# An antibody Fv against a HicA family toxin

The starting design was an antibody Fv modelled against a type II toxin-antitoxin HicA family toxin from Phreatobacter sp. Its VH and VL loops sat over the end of a target helix and a neighbouring loop. A model predicted all the structures and binding outcomes described here, and none was measured.

Target sequence: MGRAAKLMAAARSGSSLSFRDFEALLAACGFRLRATSGSHRLWKHEGSGVKLSVQSDGKDAKRYQIRQFLAIVDTHDLTLDER

Starting design: VH: EVQLVESGGGLVQPKGSLKLSCATSGFTFSDSTMHWVRQAPGKDLEWVARIRRKANGSATYYAASVKDRITISRDDSQSMLYLEMNSLRSEDTAMYYCVRAVHTSHGLVFAFWGQGTTLTVSS VL: EIQMTQTTSSLSASLGDRVTISCRASQDVFNFLNWYQQQPDGAVKLLIYYASKLESGVPSRFSGSGSGTDYSLTITNLEQEDIATYFCQQSYLAPLTFGGGTKLEIK

Here is the predicted structure of the unmutated complex.
């Protein structure tokens, strides 16, 4: 039961995530940060080609971006990249 | 050679139940995400359900139209995919295809299709 | 849910012709758009993925194009074996929806 798996479970339960934890979850699913523009941070999953732009809400991740991430994970069968 | 062979279709009464099977060969089944797609007579192809590979916990996902009435499952030791359907309705009448998906750097593709098996729900 | 529309339900053409089949998505699918061929007996195979990439073993007379919400499949030098129904599919977000199909006939 690794940290990434706990973060995924929290995201799926509808719990709030800190922005730091959300980006850690993105990285654990194989996304890599590609660009920043102002407050927006563009992540890309190279294995599927999918992109997601994220922006914090204070210290928290935006809830709709967590939902977008979950829809992408489910559609493209993305997995946690546990070292 | 990849092969996907569906079976178990037939004529069923409304509210009845049926379990479709897909026998697979020619690839490592346990490493594959598998799908069911259906086509009602004269209608569009409709995605029904997906089950992830064993390494991803065989996690399932269903179309809203069939959620709570169907179960997708897999037997990795026998390389079999299943679709169990309950509370059948007339709109479930369709050809059902077993599909092996391939995940590429350019998205998901339904690269391999079985021949299909027909389910008919009658009065 | 993303709806896929193929407004032309059937199309007649002559051998050797060039035909183009259109597909429109209800929202941007970012080139996550595949094309499938369904034979009269129901057999289905992948032709094009990611809008324009040709699947291995598919003749080069098939090509795909488009972006955003508007996509097309082009068949040049039409052959008898191309009699089939052609479906587009978006693969951007589940449920993975298909167009209604375009049936190609030889006149």
């Amino acid at each position: 039961m690794g940290r990434a798996a706990k973060l995924m479970a929290a995201a799926r339960s509808g719990s709030s995530l800190s922005f730091r934890d959300f980006e850690a979850l993105l990285a654990a699913c194989g996304f890599r940060l590609r660009a920043t523009s102002g407050s927006h941070r563009l992540w890309k999953h190279e294995g599927s080609g999918v992109k997601l732009s994220v922006q914090s809400d204070g210290k928290d991740a935006k809830r709709y971006q967590i939902r977008q991430f979950l829809a992408i994970v489910d559609t493209h069968d993305l997995t946690l990249d546990e070292r | 050679e990849v092969q996907l062979v569906e079976s178990g279709g037939g004529l069923v009464q409304p509210k009845g139940s049926l379990k479709l099977s897909c026998a697979t060969s020619g690839f490592t089944f346990s490493d594959s995400t598998m799908h069911w797609v259906r086509q009602a007579p004269g209608k569009d192809l409709e995605w029904v359900a997906r089950i992830r590979r064993k390494a991803n916990g065989s996690a399932t996902y269903y179309a809203a139209s069939v959620k709570d009435r169907i179960t997708i499952s897999r037997d990795d030791s026998q390389s079999m995919l299943y679709l169990e359907m309950n509370s059948l309705r007339s709109e479930d009448t369709a050809m059902y295809y077993c599909v092996r998906a391939v995940h590429t750097s350019h998205g998901l593709v339904f690269a391999f299709w079985g021949q299909g098996t027909t389910l008919t729900v009658s009065s | 849910e993303i709806q896929m529309t193929q407004t032309t339900s059937s199309l007649s053409a002559s051998l050797g012709d060039r035909v183009t089949i259109s597909c429109r998505a209800s929202q941007d699918v970012f080139n996550f758009l595949n094309w499938y061929q369904q034979q009269p007996d129901g057999a289905v195979k992948l032709l094009i993925y990611y809008a324009s990439k040709l699947e291995s073993g598919v003749p080069s007379r098939f090509s795909g194009s488009g972006s955003g919400t508007d996509y097309s499949l082009t068949i040049t030098n039409l052959e008898q074996e191309d009699i089939a129904t052609y479906f587009c599919q978006q693969s951007y977000l589940a449920p993975l929806t298909f167009g209604g199909g375009t049936k190609l006939e030889i006149k």

Numbering is sequential along each chain, and residues without a VH or VL label belong to the target. VH T33, R50 and R52 made polar contacts around D74 and D77, while VH H103 lay against H76 and D77. VH S105 and G107 formed backbone hydrogen bonds with G47 and S48. VL F32 covered G49 and V50, and CDR-L3 ran along the helix from A71 to H76. Each variant was built from, and compared with, the parent sequence, meaning the best design up to that point.

## CDR-L3 along the target helix

The first variant was VL Y92W + A94P. The backbones of the original residues hydrogen-bonded to H76 and T75, respectively. Computed binding went down, and the model could not place the variant reliably. Proline lacks an amide hydrogen and tryptophan needs extra room, so either could have disturbed the loop.

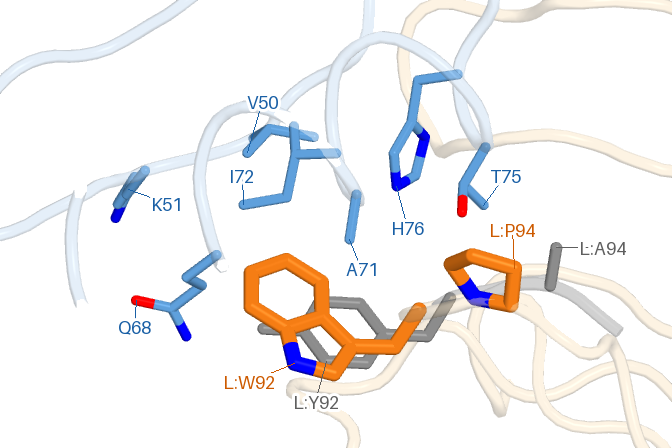
VL Y92W + A94P near target I72, T75 and H76, with old side chains in gray, new ones in orange and target residues in blue. In every panel, a dashed line is a polar contact in that particular model; the description keeps to bonds found in a majority of the models.

VL L93R replaced a leucine that rested against A71. The substitution was predicted to be very harmful, leaving no dependable binding arrangement. A long, charged side chain was probably a poor match for this small nonpolar patch.

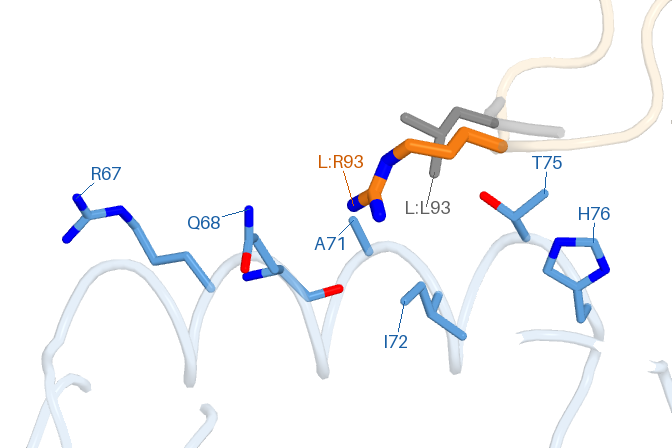
VL L93R near target A71 and I72, with the variant laid onto the parent's pose.

Further along the loop, VL L96T changed a residue that only grazed T75. This variant scored far below the parent sequence, and its position on the target was uncertain. So light a contact hardly explains the loss, although leucine may have supported the surrounding loops.

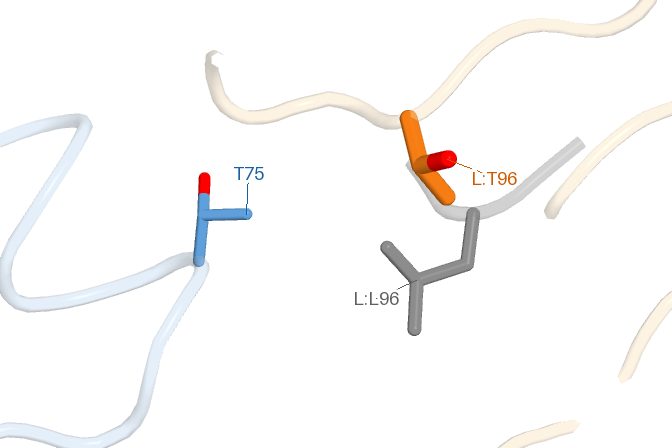
VL L96T beside target T75.

## CDR-H2 and the target's aspartates

VH R52F exchanged an arginine that formed salt bridges with D74 and D77 but also lay near the positive charge of R12. The modelled interaction got stronger, and the variant became the parent sequence. The phenylalanine lay against both aspartates, while VH H103 lost its packing with D77. Relief of repulsion from R12, together with the ring's broad contact surface, may have outweighed the lost salt bridges.

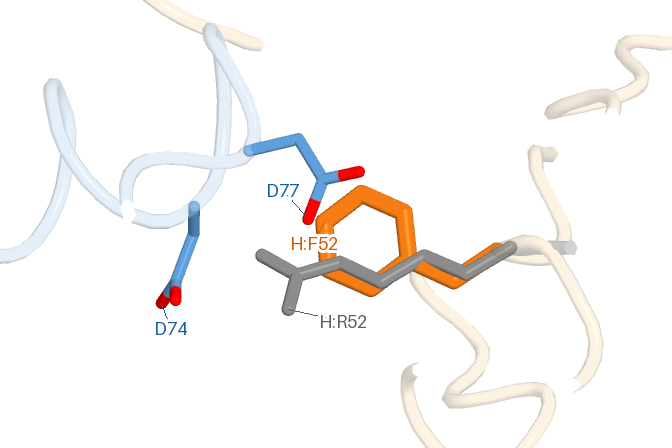
VH R52F beside target D74 and D77, with the old binder laid onto the new pose.

Next came VH R53S + VL L96F. In the parent sequence, the arginine formed a salt bridge with D77 and the leucine brushed T75. Computed binding fell sharply. The serine made no consistent target contact, the phenylalanine pressed against T75, and VH H103 no longer packed with H76. Losing the salt bridge was a plausible cause, but so was altering VL L96.

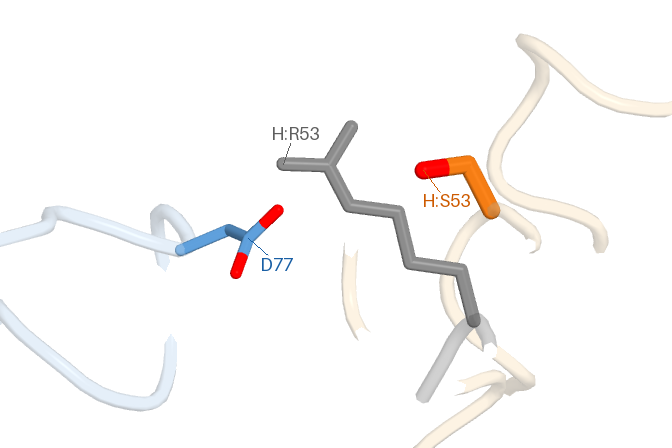
VH R53S beside target D77.

VH N56D put a negative charge on a residue that hydrogen-bonded to D77. It was predicted to be harmless but brought no gain, so the parent sequence stayed. The new aspartate still touched D77, with like charges in place of the hydrogen bond. The contacts do not explain why this cost so little.

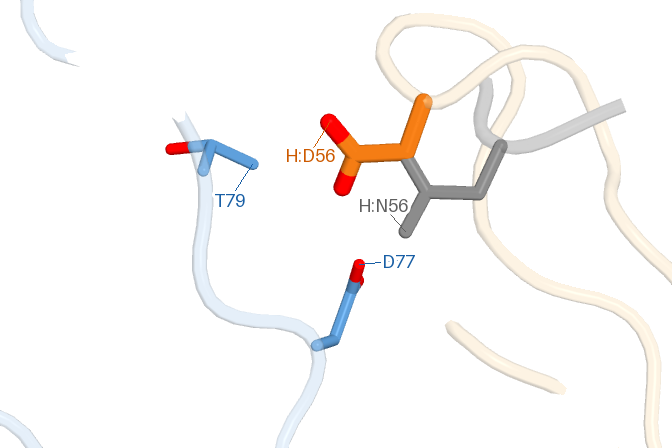
VH N56D near target D77 and T79.

## CDR-L1 beside the target strand

VL F32N replaced an aromatic ring that sat against V50. This substitution was predicted to stabilize the complex greatly and was carried forward. The asparagine itself only skimmed V50 and H76, but other residues gained contacts: VL F30 met K51, and VL Y50 settled against G49 and hydrogen-bonded to its backbone. The bulky ring had probably kept those residues from reaching the target.

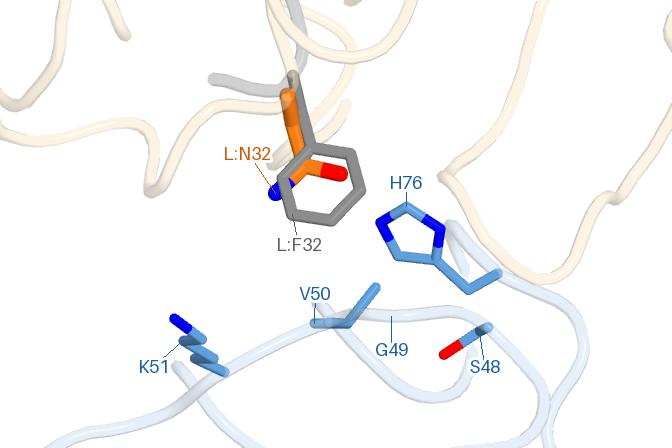
VL F32N near target G49, V50, K51 and H76.

## The VH loops from G47 to D77

In CDR-H3, VH T104E altered a threonine in light contact with G47 and S48. The modelled interaction became much weaker. The glutamate made similarly faint contacts, now including G49, and VH L108 gained packing with H76. These changes do not account for the drop, though a negative charge near target E46 might have been unfavorable.

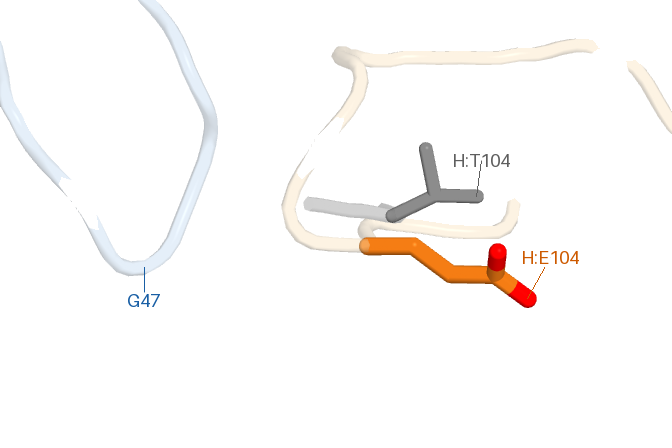
VH T104E beside target G47.

VH F52Y added a hydroxyl to the ring lying against D77. The variant scored below the parent sequence, even though the tyrosine touched both D74 and D77 and hydrogen-bonded to the D74 backbone. Perhaps that bond did not repay the cost of removing water from the hydroxyl and fitting it into the interface.

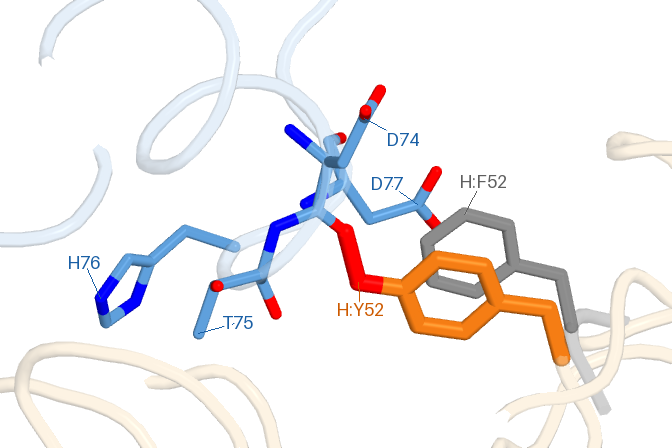
VH F52Y near target D74, T75, H76 and D77.

VH G107S + VL Q27N combined changes to a glycine that shared a backbone hydrogen bond with S48 and a glutamine that just reached Q68. Computed binding went down steeply. The serine kept the S48 bond, the asparagine had no lasting contact, and VH H103 gained a hydrogen bond to the H76 backbone. However, VH S105 and VL Y50 lost their hydrogen bonds to G49, and the tyrosine lost its packing there too. Replacing glycine may have reshaped CDR-H3, but neither substitution was tried alone.

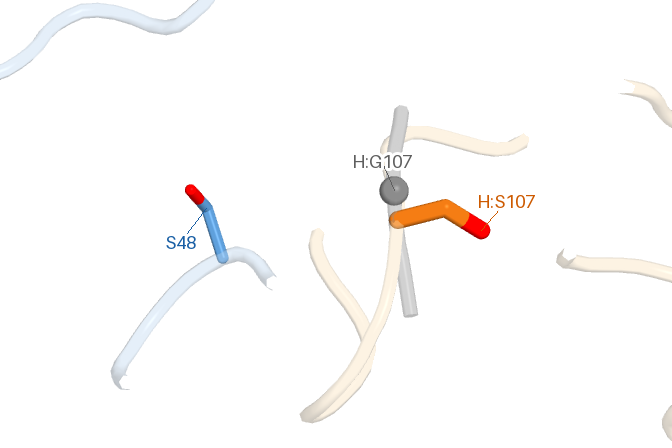
VH G107S beside target S48.

VH L108S shortened a side chain that only lightly touched T75 and H76. It was predicted to destabilize the complex severely, and no trustworthy pose emerged. Like VL L96, this leucine may have mattered more for supporting the loops than for touching the target.

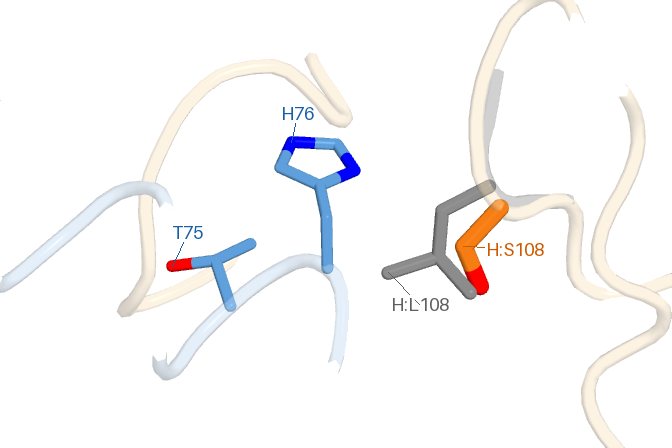
VH L108S near target T75 and H76, with the variant laid onto the parent's pose.

## The VL contacts with strand and helix

In VL N32A + L93I, the outgoing asparagine skimmed V50 and H76, and the leucine lay against A71 and I72. The pair was predicted to be helpful and formed the new parent sequence. The alanine had no persistent target contact, the isoleucine kept both helix contacts, and VL Y92 gained packing with K51. A still smaller residue at VL 32 or a better-fitting shape at VL 93 could have been responsible, and their effects were not separated.

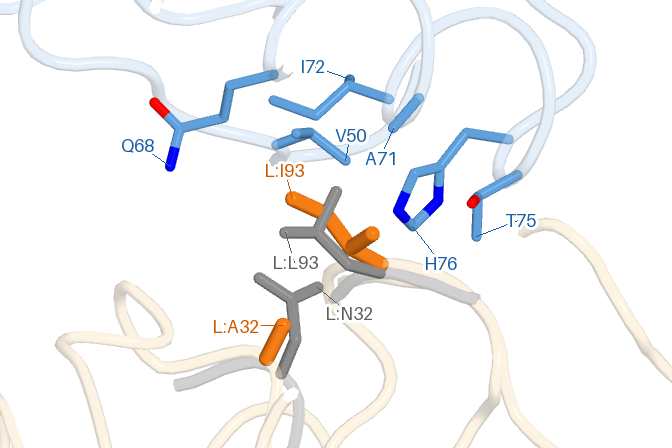
VL N32A + L93I near target V50, A71, I72 and H76.

VH H106S + VL F30K changed a histidine that grazed S48 and a phenylalanine that spread across L42, K51 and S53. The modelled interaction got weaker. The serine still grazed S48 and VL A94 gained contact with T75, but the lysine touched only K51. Trading broad aromatic packing for a positive charge beside another lysine was the likelier cause, although the histidine could also have mattered.

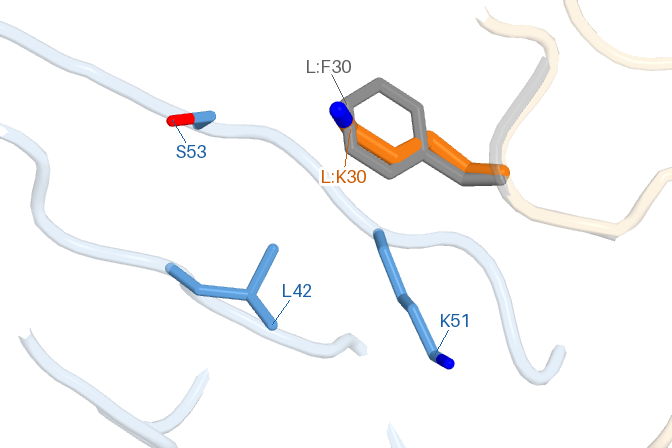
VL F30K near target L42, K51 and S53.

## The helix end and the G47 to G49 loop

VH F52Y + VL L96V revisited the ring against D74 and D77 and the leucine brushing T75. This combination scored far below the parent sequence. The tyrosine again hydrogen-bonded to the D74 backbone but packed only with D77. The valine made no regular target contact, and VL I93 lost its contact with A71. Since VH F52Y and a shorter residue at VL 96 had each lowered computed binding before, both may have contributed.

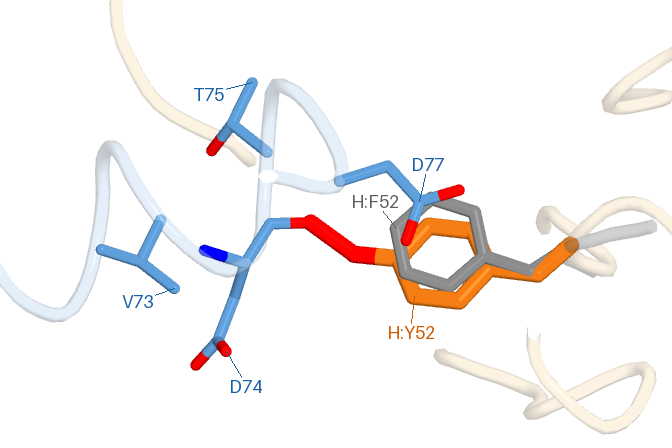
VH F52Y near target V73, D74, T75 and D77.

VH S105Q lengthened a residue whose backbone hydrogen-bonded to that of G49. Computed binding was essentially unchanged, and the substitution was not kept. The bond survived, and VL A94 gained packing with T75. The position probably tolerated glutamine because its contact ran through the main chain.

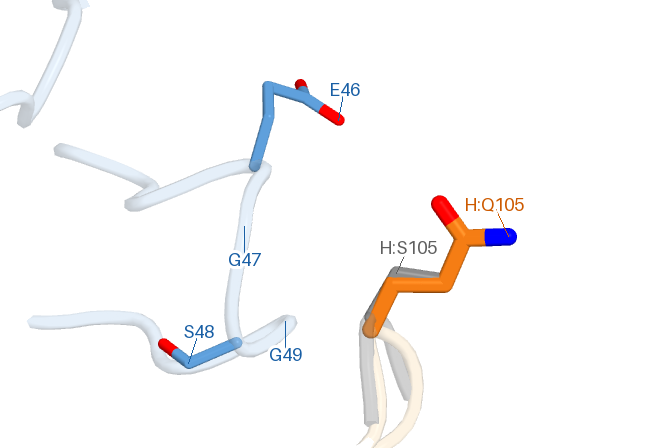
VH S105Q near target E46, G47, S48 and G49.

## What the target wants from a binder

The best design carried VH R52F + VL F32A + VL L93I. It scored far above the starting design, and its interface was predicted with confidence.

Final design: VH: EVQLVESGGGLVQPKGSLKLSCATSGFTFSDSTMHWVRQAPGKDLEWVARIFRKANGSATYYAASVKDRITISRDDSQSMLYLEMNSLRSEDTAMYYCVRAVHTSHGLVFAFWGQGTTLTVSS VL: EIQMTQTTSSLSASLGDRVTISCRASQDVFNALNWYQQQPDGAVKLLIYYASKLESGVPSRFSGSGSGTDYSLTITNLEQEDIATYFCQQSYIAPLTFGGGTKLEIK

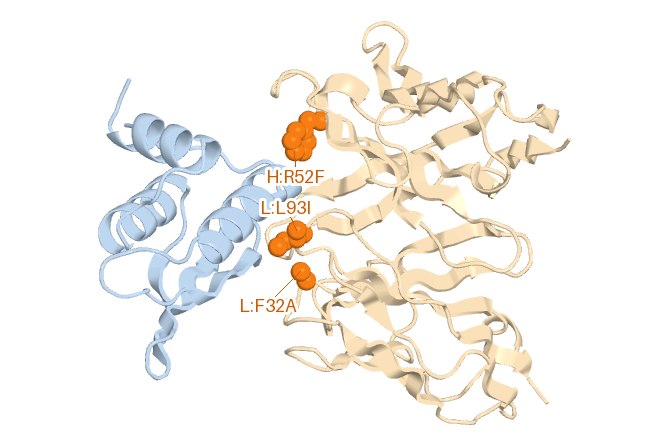
The whole final complex, with the target in pale blue, the binder in pale orange and side chains that differ from the start as orange spheres.

Around D74 and D77, the predictions favored phenylalanine at VH 52 over arginine or tyrosine. Polar partners surrounded it: VH R50 hydrogen-bonded to the D74 backbone, VH R53 formed a salt bridge with D77, and VH N56 hydrogen-bonded to D77, though aspartate was tolerated in its place.

Along the helix, the predictions favored a branched nonpolar residue at VL 93 against A71 and I72. The backbones of VL S91, Y92 and A94 hydrogen-bonded to H76 or T75, while VH H103 lay against H76. On the strand side, they favored a small residue at VL 32, with aromatic VL F30, Y50 and Y92 covering the surface around L42, G49, V50, K51 and S53. CDR-H3 held S48 and G49 through the backbones of VH G107 and S105, respectively.

The predictions argued against arginine at VL 93, glutamate at VH 104, and shrinking VL L96 or VH L108, however slight the target contacts of those leucines looked. Lysine at VL 30, serine at VH 53 or VH 107, and tryptophan at VL 92 with proline at VL 94 also warranted caution, though each appeared only in a paired substitution.